How does a binder grip a helical surface where hydrophobic side chains lie among glutamates and lysines? It has to cover the nonpolar patches while giving nearby charges either a partner or access to water. That is the problem posed by our target, a coiled coil domain-containing protein from Burkholderiales, and our binder is a nanobody. Every structure and outcome here is a computed prediction, untested by experiment.

Target sequence: MSKKDVYIAKMNLQIAEMNETMRETMDELETKAKDARDDARDKYKEEIVKLREQSALAGQKLESMKTTAEDGWDSMVTEMEKVRDALVSSFNHFKSQIK

Starting nanobody: EVQLVESGGGVVQPGGSLRLSCAASGFDFSKASFYWYRQAAGIERELIASIKANGRAFYVDSVKGRFTISRDNSENTMYLQMNSLRAEDTGLYYCAKPNDDGFSPFLGLDEDDMVWGQGTLVTVSS

Co-folded model of the target and the binder:
């Protein structure tokens, strides 16, 4: 297994962990939403949709890395890590708002 | 002192099964996430599975459907059940945990900041 294959497998797992964490957070939100105002509940749902879109973009970026030539690989890793870090930051911000 | 000790490795024929154990001490097991890695000779150590404190498990594609990670908080032990073993599964298997017990889902993937066990050898050969 090449260095690229190891990296891609790790990032796939990271994205899967984030997606499951978002699903768990949505389930918590639905429980809390029984007591929340309709406009607050809609805002939380909009934030989750945005996070899912960011995660989907991260997955698409990772798929394109499977075919990236050697001389473009370091740049793609840098971009992928920026996307991952932005997703983590967005999720942590969102999670702090629903507590 | 934080310690992780793997066991359960051995020699098995293709198609066979093994169950690995990772015994943990020196920290609150119930709050930690854990990872299984493997390393074949001459290859970088590769992540194969993770389990979160809540028991949710994740796998790389090469082991999905064949390997199952689990945890027993009462025994402070994580497990890896390996079924349908193939020659390419041969290697030294490590359990690992992040030094930080943070709340981020990505904390356990900084390999430079983990506690590692010594490894247990799995050999799949006829």
């Amino acid at each position: 297994m090449s260095k690229k294959d190891v990296y891609i497998a790790k990032m796939n797992l990271q994205i899967a962990e984030m997606n499951e964490t978002m699903r768990e957070t949505m389930d918590e939100l639905e429980t809390k939403a029984k007591d929340a105002r309709d406009d607050a509940r809609d805002k939380y749902k909009e934030e989750i949709v945005k996070l899912r879109e960011q995660s989907a973009l991260a997955g698409q970026k990772l798929e394109s890395m499977k075919t990236t030539a050697e001389d473009g690989w370091d740049s793609m890793v840098t971009e992928m890590e920026k996307v991952r870090d932005a997703l983590v930051s967005s999720f942590n911000h969102f999670k702090s708002q629903i507590k | 002192e934080v310690q992780l000790v793997e066991s359960g490795g051995g020699v098995v024929q293709p198609g066979g099964s093994l169950r690995l154990s990772c015994a943990a001490s020196g920290f609150d097991f119930s709050k930690a996430s854990f990872y299984w890695y493997r390393q074949a000779a001459g290859i970088e150590r590769e992540l194969i599975a993770s389990i979160k404190a809540n028991g949710r498990a994740f796998y790389v594609d090469s082991v999905k459907g064949r390997f199952t990670i689990s945890r027993d908080n009462s025994e402070n032990t994580m497990y890896l059940q390996m079924n349908s073993l193939r020659a390419e599964d041969t290697g030294l298997y490590y359990c690992a945990k992040p030094n930080d017990d943070g709340f981020s889902p990505f904390l356990g993937l900084d390999e430079d900041d983990m506690v590692w066990g010594q490894g247990t050898l799995v050999t799949v050969s006829s």

Numbering runs sequentially along each chain, without an antibody scheme. At the start, the binder's framework residues E46, L47 and V60 rest against target V6, A9, K10 and L13. CDR2 meets an acidic stretch, target E17, E20 and E24, while CDR3 reaches target Q14, M18 and V88. Each round makes substitutions in the reference, the best nanobody so far, and is judged against it.

What does F58R do in CDR2?

Prediction: The effect is strongly negative. Binder F58 lies across target L13, A16, E17 and E20, and with arginine there, no reliable complex emerges. Arginine might seem suited to the two glutamates, but this spot probably needs a flat, nonpolar cover for the leucine and alanine.

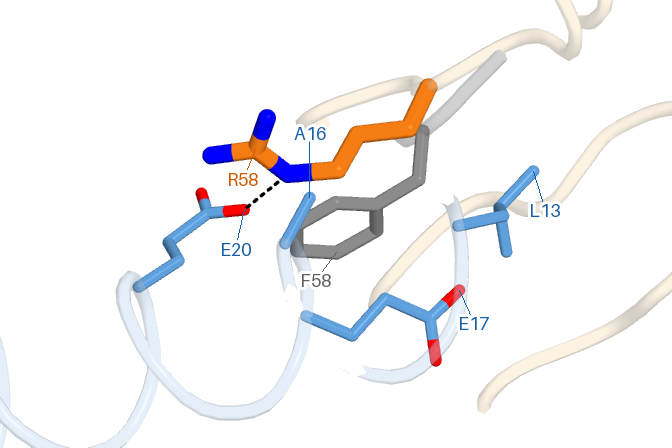
F58R beside target L13, A16, E17 and E20, with the old side chain gray, the new one orange and target residues blue. Here and below, any dashes link polar atoms that lie close in one sampled model; only those that persist from model to model count as bonds in the text.

How does P105Y fare in CDR3?

Prediction: It is superior by the score and becomes the reference. The proline touches target M18, whereas the tyrosine reaches target F91 and K95. An aromatic ring can lie against both a phenylalanine and the hydrocarbon stem of a lysine, which plausibly explains the gain.

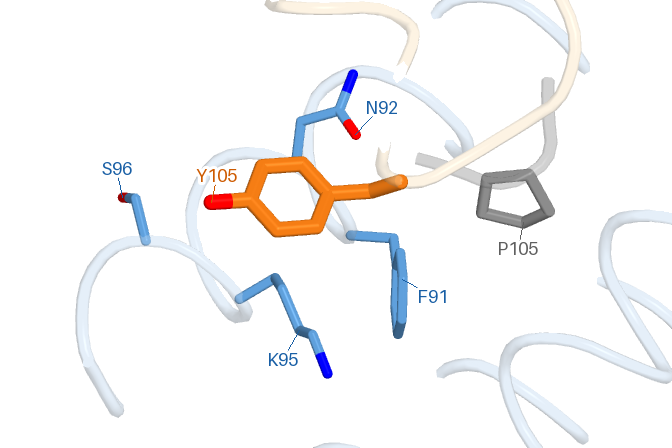
P105Y near target F91, N92 and K95, with the old binder laid onto the new pose.

Next door, what comes of F106L?

Prediction: The effect is negative. Binder F106 contacts target M18, V88 and F91. Leucine keeps M18 and F91, leaving V88 to binder L107, but binder Y105 loses its hold on target F91 and K95. The cost may lie in this rearrangement of the loop.

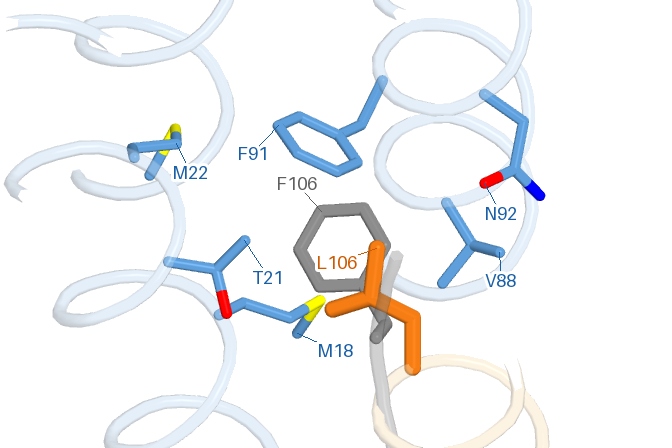
F106L among target M18, V88 and F91.

Farther along CDR3, what follows from L109T?

Prediction: This variant is inferior by the score. Binder L109 rests on target Q14, R84 and V88, while the shorter threonine finds no lasting partner. Binder F103 and L107 pick up contacts, but Y105 leaves target F91 and K95, and F106 leaves target V88. One substitution apparently shifts much of the loop.

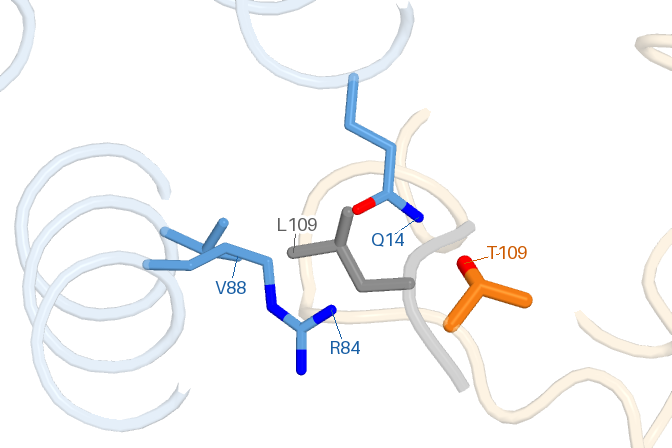
L109T beside target Q14, R84 and V88.

What if Y35H/F106K/L109D are made together?

Prediction: The result is far inferior by the score, and the binder cannot be placed with confidence. Binder Y35, in CDR1, only grazes target E17, but F106 and L109 cover the patch around target V88. Burying charges there is probably costly, though the three effects cannot be separated.

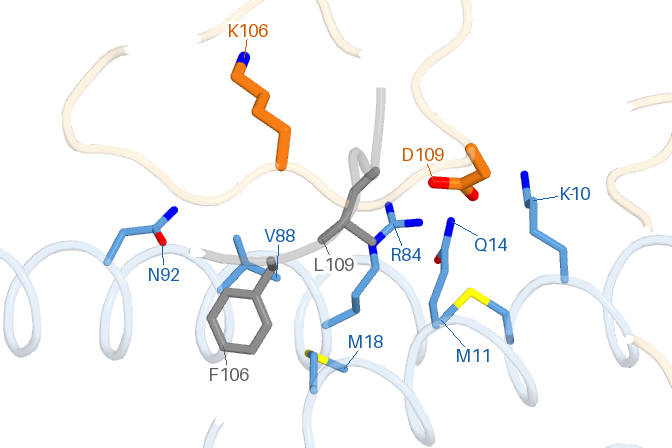
L109D and F106K laid onto the earlier pose, near target Q14, M18, R84 and V88.

And S50M/Y105D/L109E?

Prediction: A large negative effect follows, with no dependable docking. In the reference, binder S50 in CDR2 hydrogen-bonds to target E17, Y105 lies on target F91 and K95, and L109 meets target Q14, R84 and V88. Methionine lacks the hydroxyl, and the acids may lose more in packing than they recover from nearby positive charges.

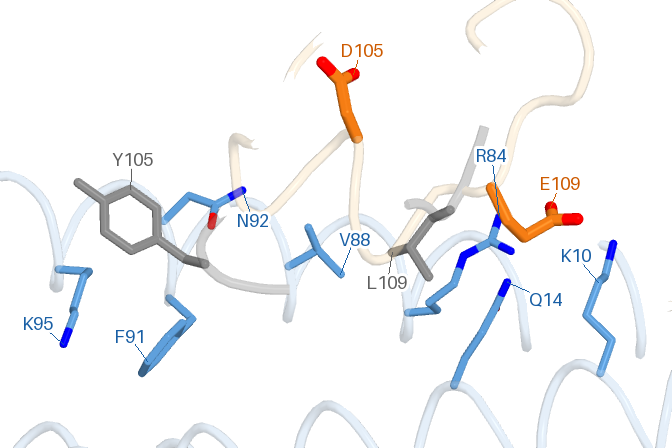
Y105D and L109E laid onto the earlier pose, near target R84, V88, F91 and K95.

Back in CDR2, what does K52H bring?

Prediction: It is far inferior by the score. Binder K52 forms a hydrogen bond with target T21 and a salt bridge with target E24. Histidine is shorter and mostly neutral, so it probably cannot stand in for these, and the modelled complex becomes uncertain.

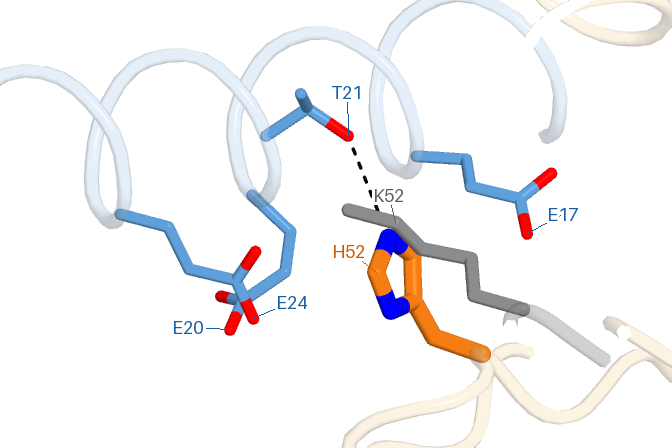
K52H near target E17, E20, T21 and E24.

How does a larger ring, Y105W, compare?

Prediction: The effect is negative, so tyrosine stays. Tryptophan keeps target F91 but trades target K95 for E17, M18 and T21. Touching more residues need not help: the bulkier ring may sit less comfortably, or shield the glutamate from water.

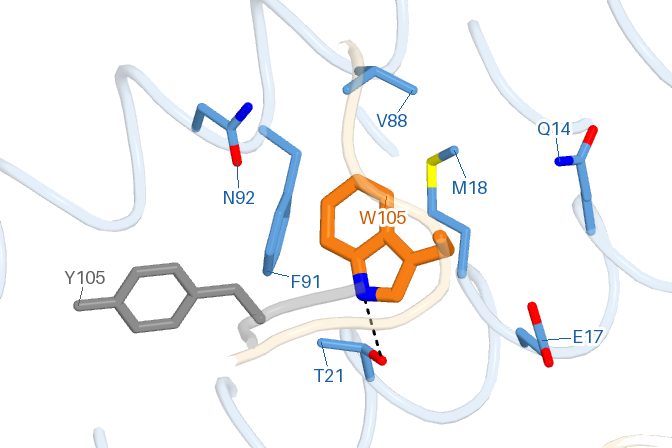
Y105W near target E17, M18, T21 and F91, with the old binder laid onto the new pose.

What happens with K52T/G108K/L109G?

Prediction: The effect is strongly negative, leaving no convincing bound arrangement. Threonine cannot reproduce the salt bridge from binder K52 to target E24, and glycine removes the side chain that meets target Q14, R84 and V88. Binder G108, which just brushes target Q14, gains bulk and charge. Any of these could contribute.

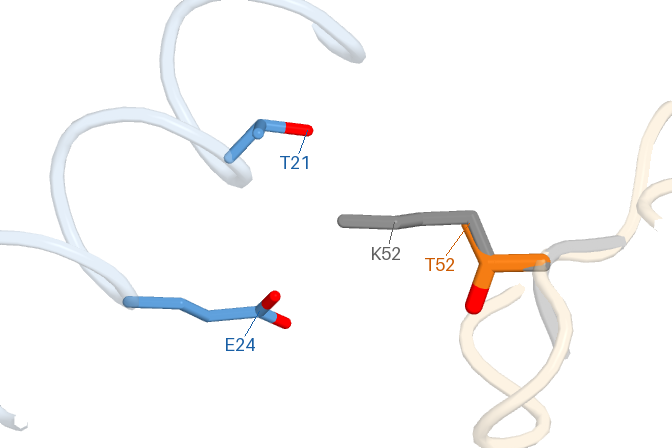
K52T laid onto the earlier pose, beside target T21 and E24.

Where does Y35W/F58R/L107K lead?

Prediction: It is far inferior by the score, with no trustworthy placement. Binder L107 lies against target E17, which Y35 skims, so a lysine there looks reasonable. However, F58R again removes the ring from target L13 and A16, and its earlier result alone could account for this one.

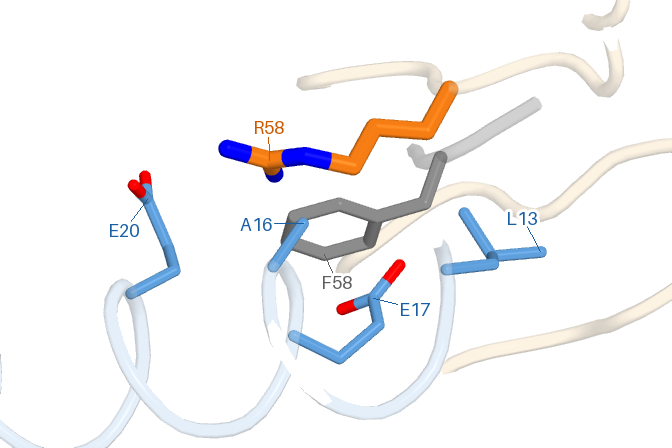
F58R against target L13, A16, E17 and E20.

What about E111Y, late in CDR3?

Prediction: Here the effect is large and negative. Binder E111 makes a salt bridge with target K10, and with tyrosine the nanobody has no well-defined position. A ring could lie along the lysine, but the opposite charge seems to be what counts.

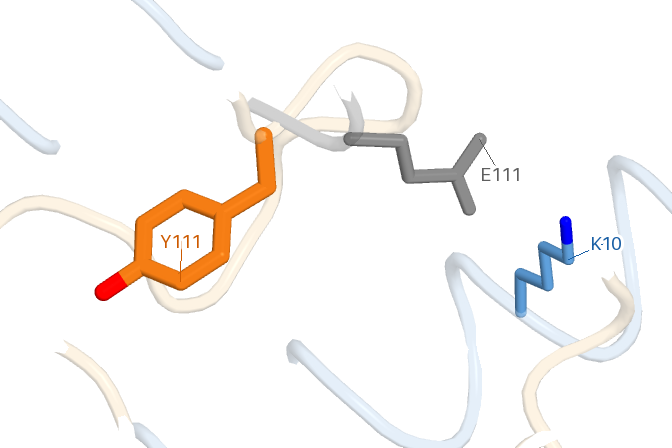
E111Y beside target K10.

Does L109N change anything?

Prediction: It is inferior by the score. Asparagine is close to leucine in size, yet it keeps no stable contact with target Q14, R84 or V88, and the bridge from binder E111 to target K10 also disappears. Taken with L109T, this suggests that leucine's nonpolar bulk helps seat the loop.

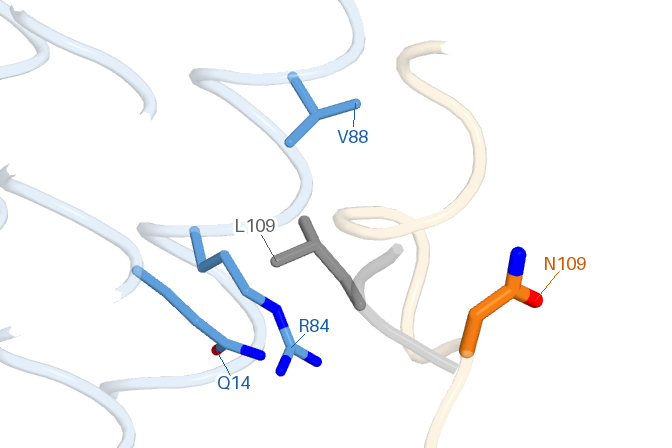
L109N near target Q14, R84 and V88.

How does Y35L/K52V/Y59G turn out?

Prediction: The effect is strongly negative, and no clear binding mode remains. Binder Y35 and Y59 make only glancing contact with target E17 and L13, respectively, though they may support the nanobody's own structure. Valine cannot make the lysine's polar bonds to target T21 and E24, a plausible cause that this round does not isolate.

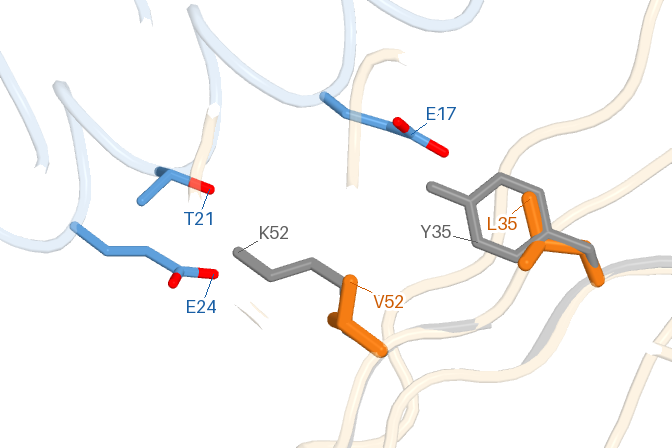
K52V and Y35L laid onto the earlier pose, near target E17, T21 and E24.

What does a small polar residue do, in F106S?

Prediction: The effect is positive, and F106S joins P105Y in the reference. Position 106 leaves target M18, V88 and F91. Its backbone now hydrogen-bonds to target Q14 and E17, and its hydroxyl to E17, while binder Y105 and L107 take over M18. This new seating apparently outweighs the contacts that binder S50, Y105 and L109 lose with target E17, K95 and Q14, respectively.

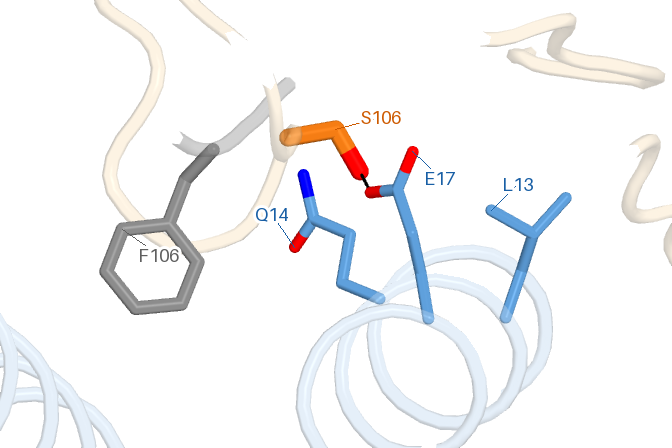
F106S near target L13, Q14 and E17, with the old binder laid onto the new pose.

From there, what comes of S106L/G108A/L109T?

Prediction: It is far inferior by the score. Leucine gives up the serine's hydrogen bonds and merely grazes target E17. Binder positions 108 and 109, scarcely engaged in the reference, make only faint contacts. Binder S50 regains target E17, but Y105 loses target M18 and a hydrogen bond to N92, and L107 loses target Q14. The loop seems to surrender one seating without finding another.

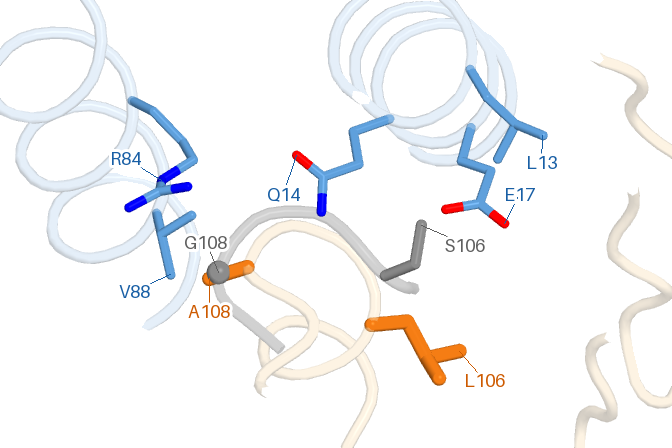
S106L and G108A near target Q14, E17, R84 and V88.

And what comes of F103T/S106L/G108A?

Prediction: This variant is superior by the score and becomes the reference. Binder L106 exchanges the serine's bonds for packing against target M18, T21, V88 and F91, and A108 meets target R84. The backbones of binder Y105 and L106 both bond to target N92. Y105 moves from target M18 back to K95, and binder S50 recovers target E17, although the bridge from binder K52 to target E24 is lost.

The previous round shares S106L/G108A, so the difference lies in adding F103T, keeping L109, or both. Binder residue 103 has no persistent target contact before or after, so direct contacts do not explain its role.

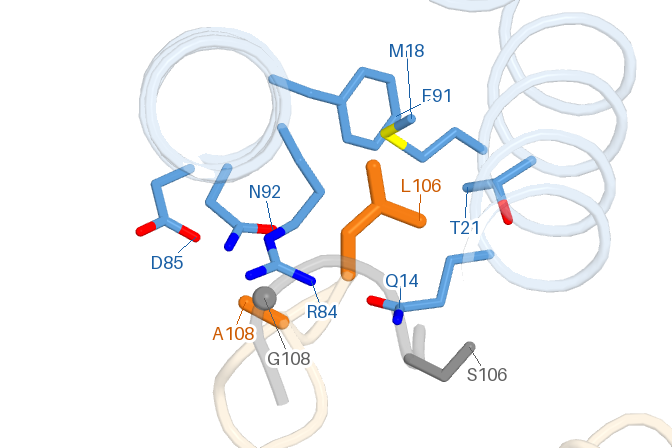
S106L and G108A near target M18, T21, R84, F91 and N92, with the old binder laid onto the new pose.

The best design overall carries F103T/P105Y/F106L/G108A. It is far superior to the start by the score, and its interface is predicted with confidence.

Final nanobody: EVQLVESGGGVVQPGGSLRLSCAASGFDFSKASFYWYRQAAGIERELIASIKANGRAFYVDSVKGRFTISRDNSENTMYLQMNSLRAEDTGLYYCAKPNDDGTSYLLALDEDDMVWGQGTLVTVSS

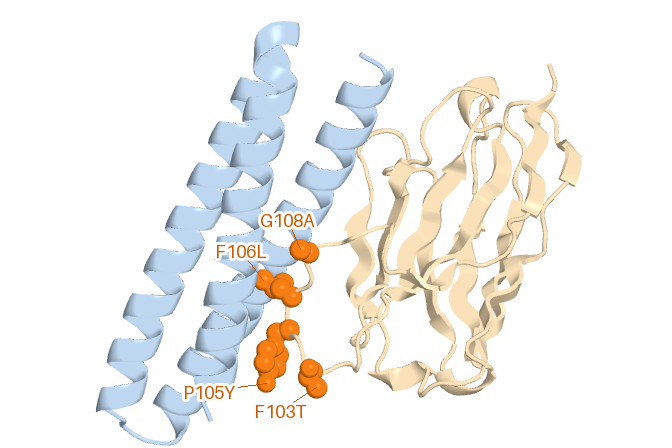
The final complex, with the target pale blue, the binder pale orange and side chains that differ from the start as orange spheres.

So what does this target want from a binder? The predictions favor nonpolar packing bordered by matched polar groups. On the binder, that means aromatic F58 over target L13 and A16, tyrosine at 105 against target F91 and K95, and leucine at 109 beside target Q14. Around these, binder S50, N54 and R56 answer target E17, E20 and E24, and acidic E111 pairs with target K10. Lysine is also favored at binder position 52, since every variant replacing it fares much worse, although its salt bridge is absent from the final model.

Binder position 106 depends on its neighbors. Serine can serve through hydrogen bonds, while leucine on the patch around target M18, V88 and F91 is favored only in the company of T103, A108 and L109. The predictions argue against arginine at 58, tryptophan at 105, polar replacements at 109, losing the charge at 111, and combinations that put charges where CDR3 covers nonpolar surface.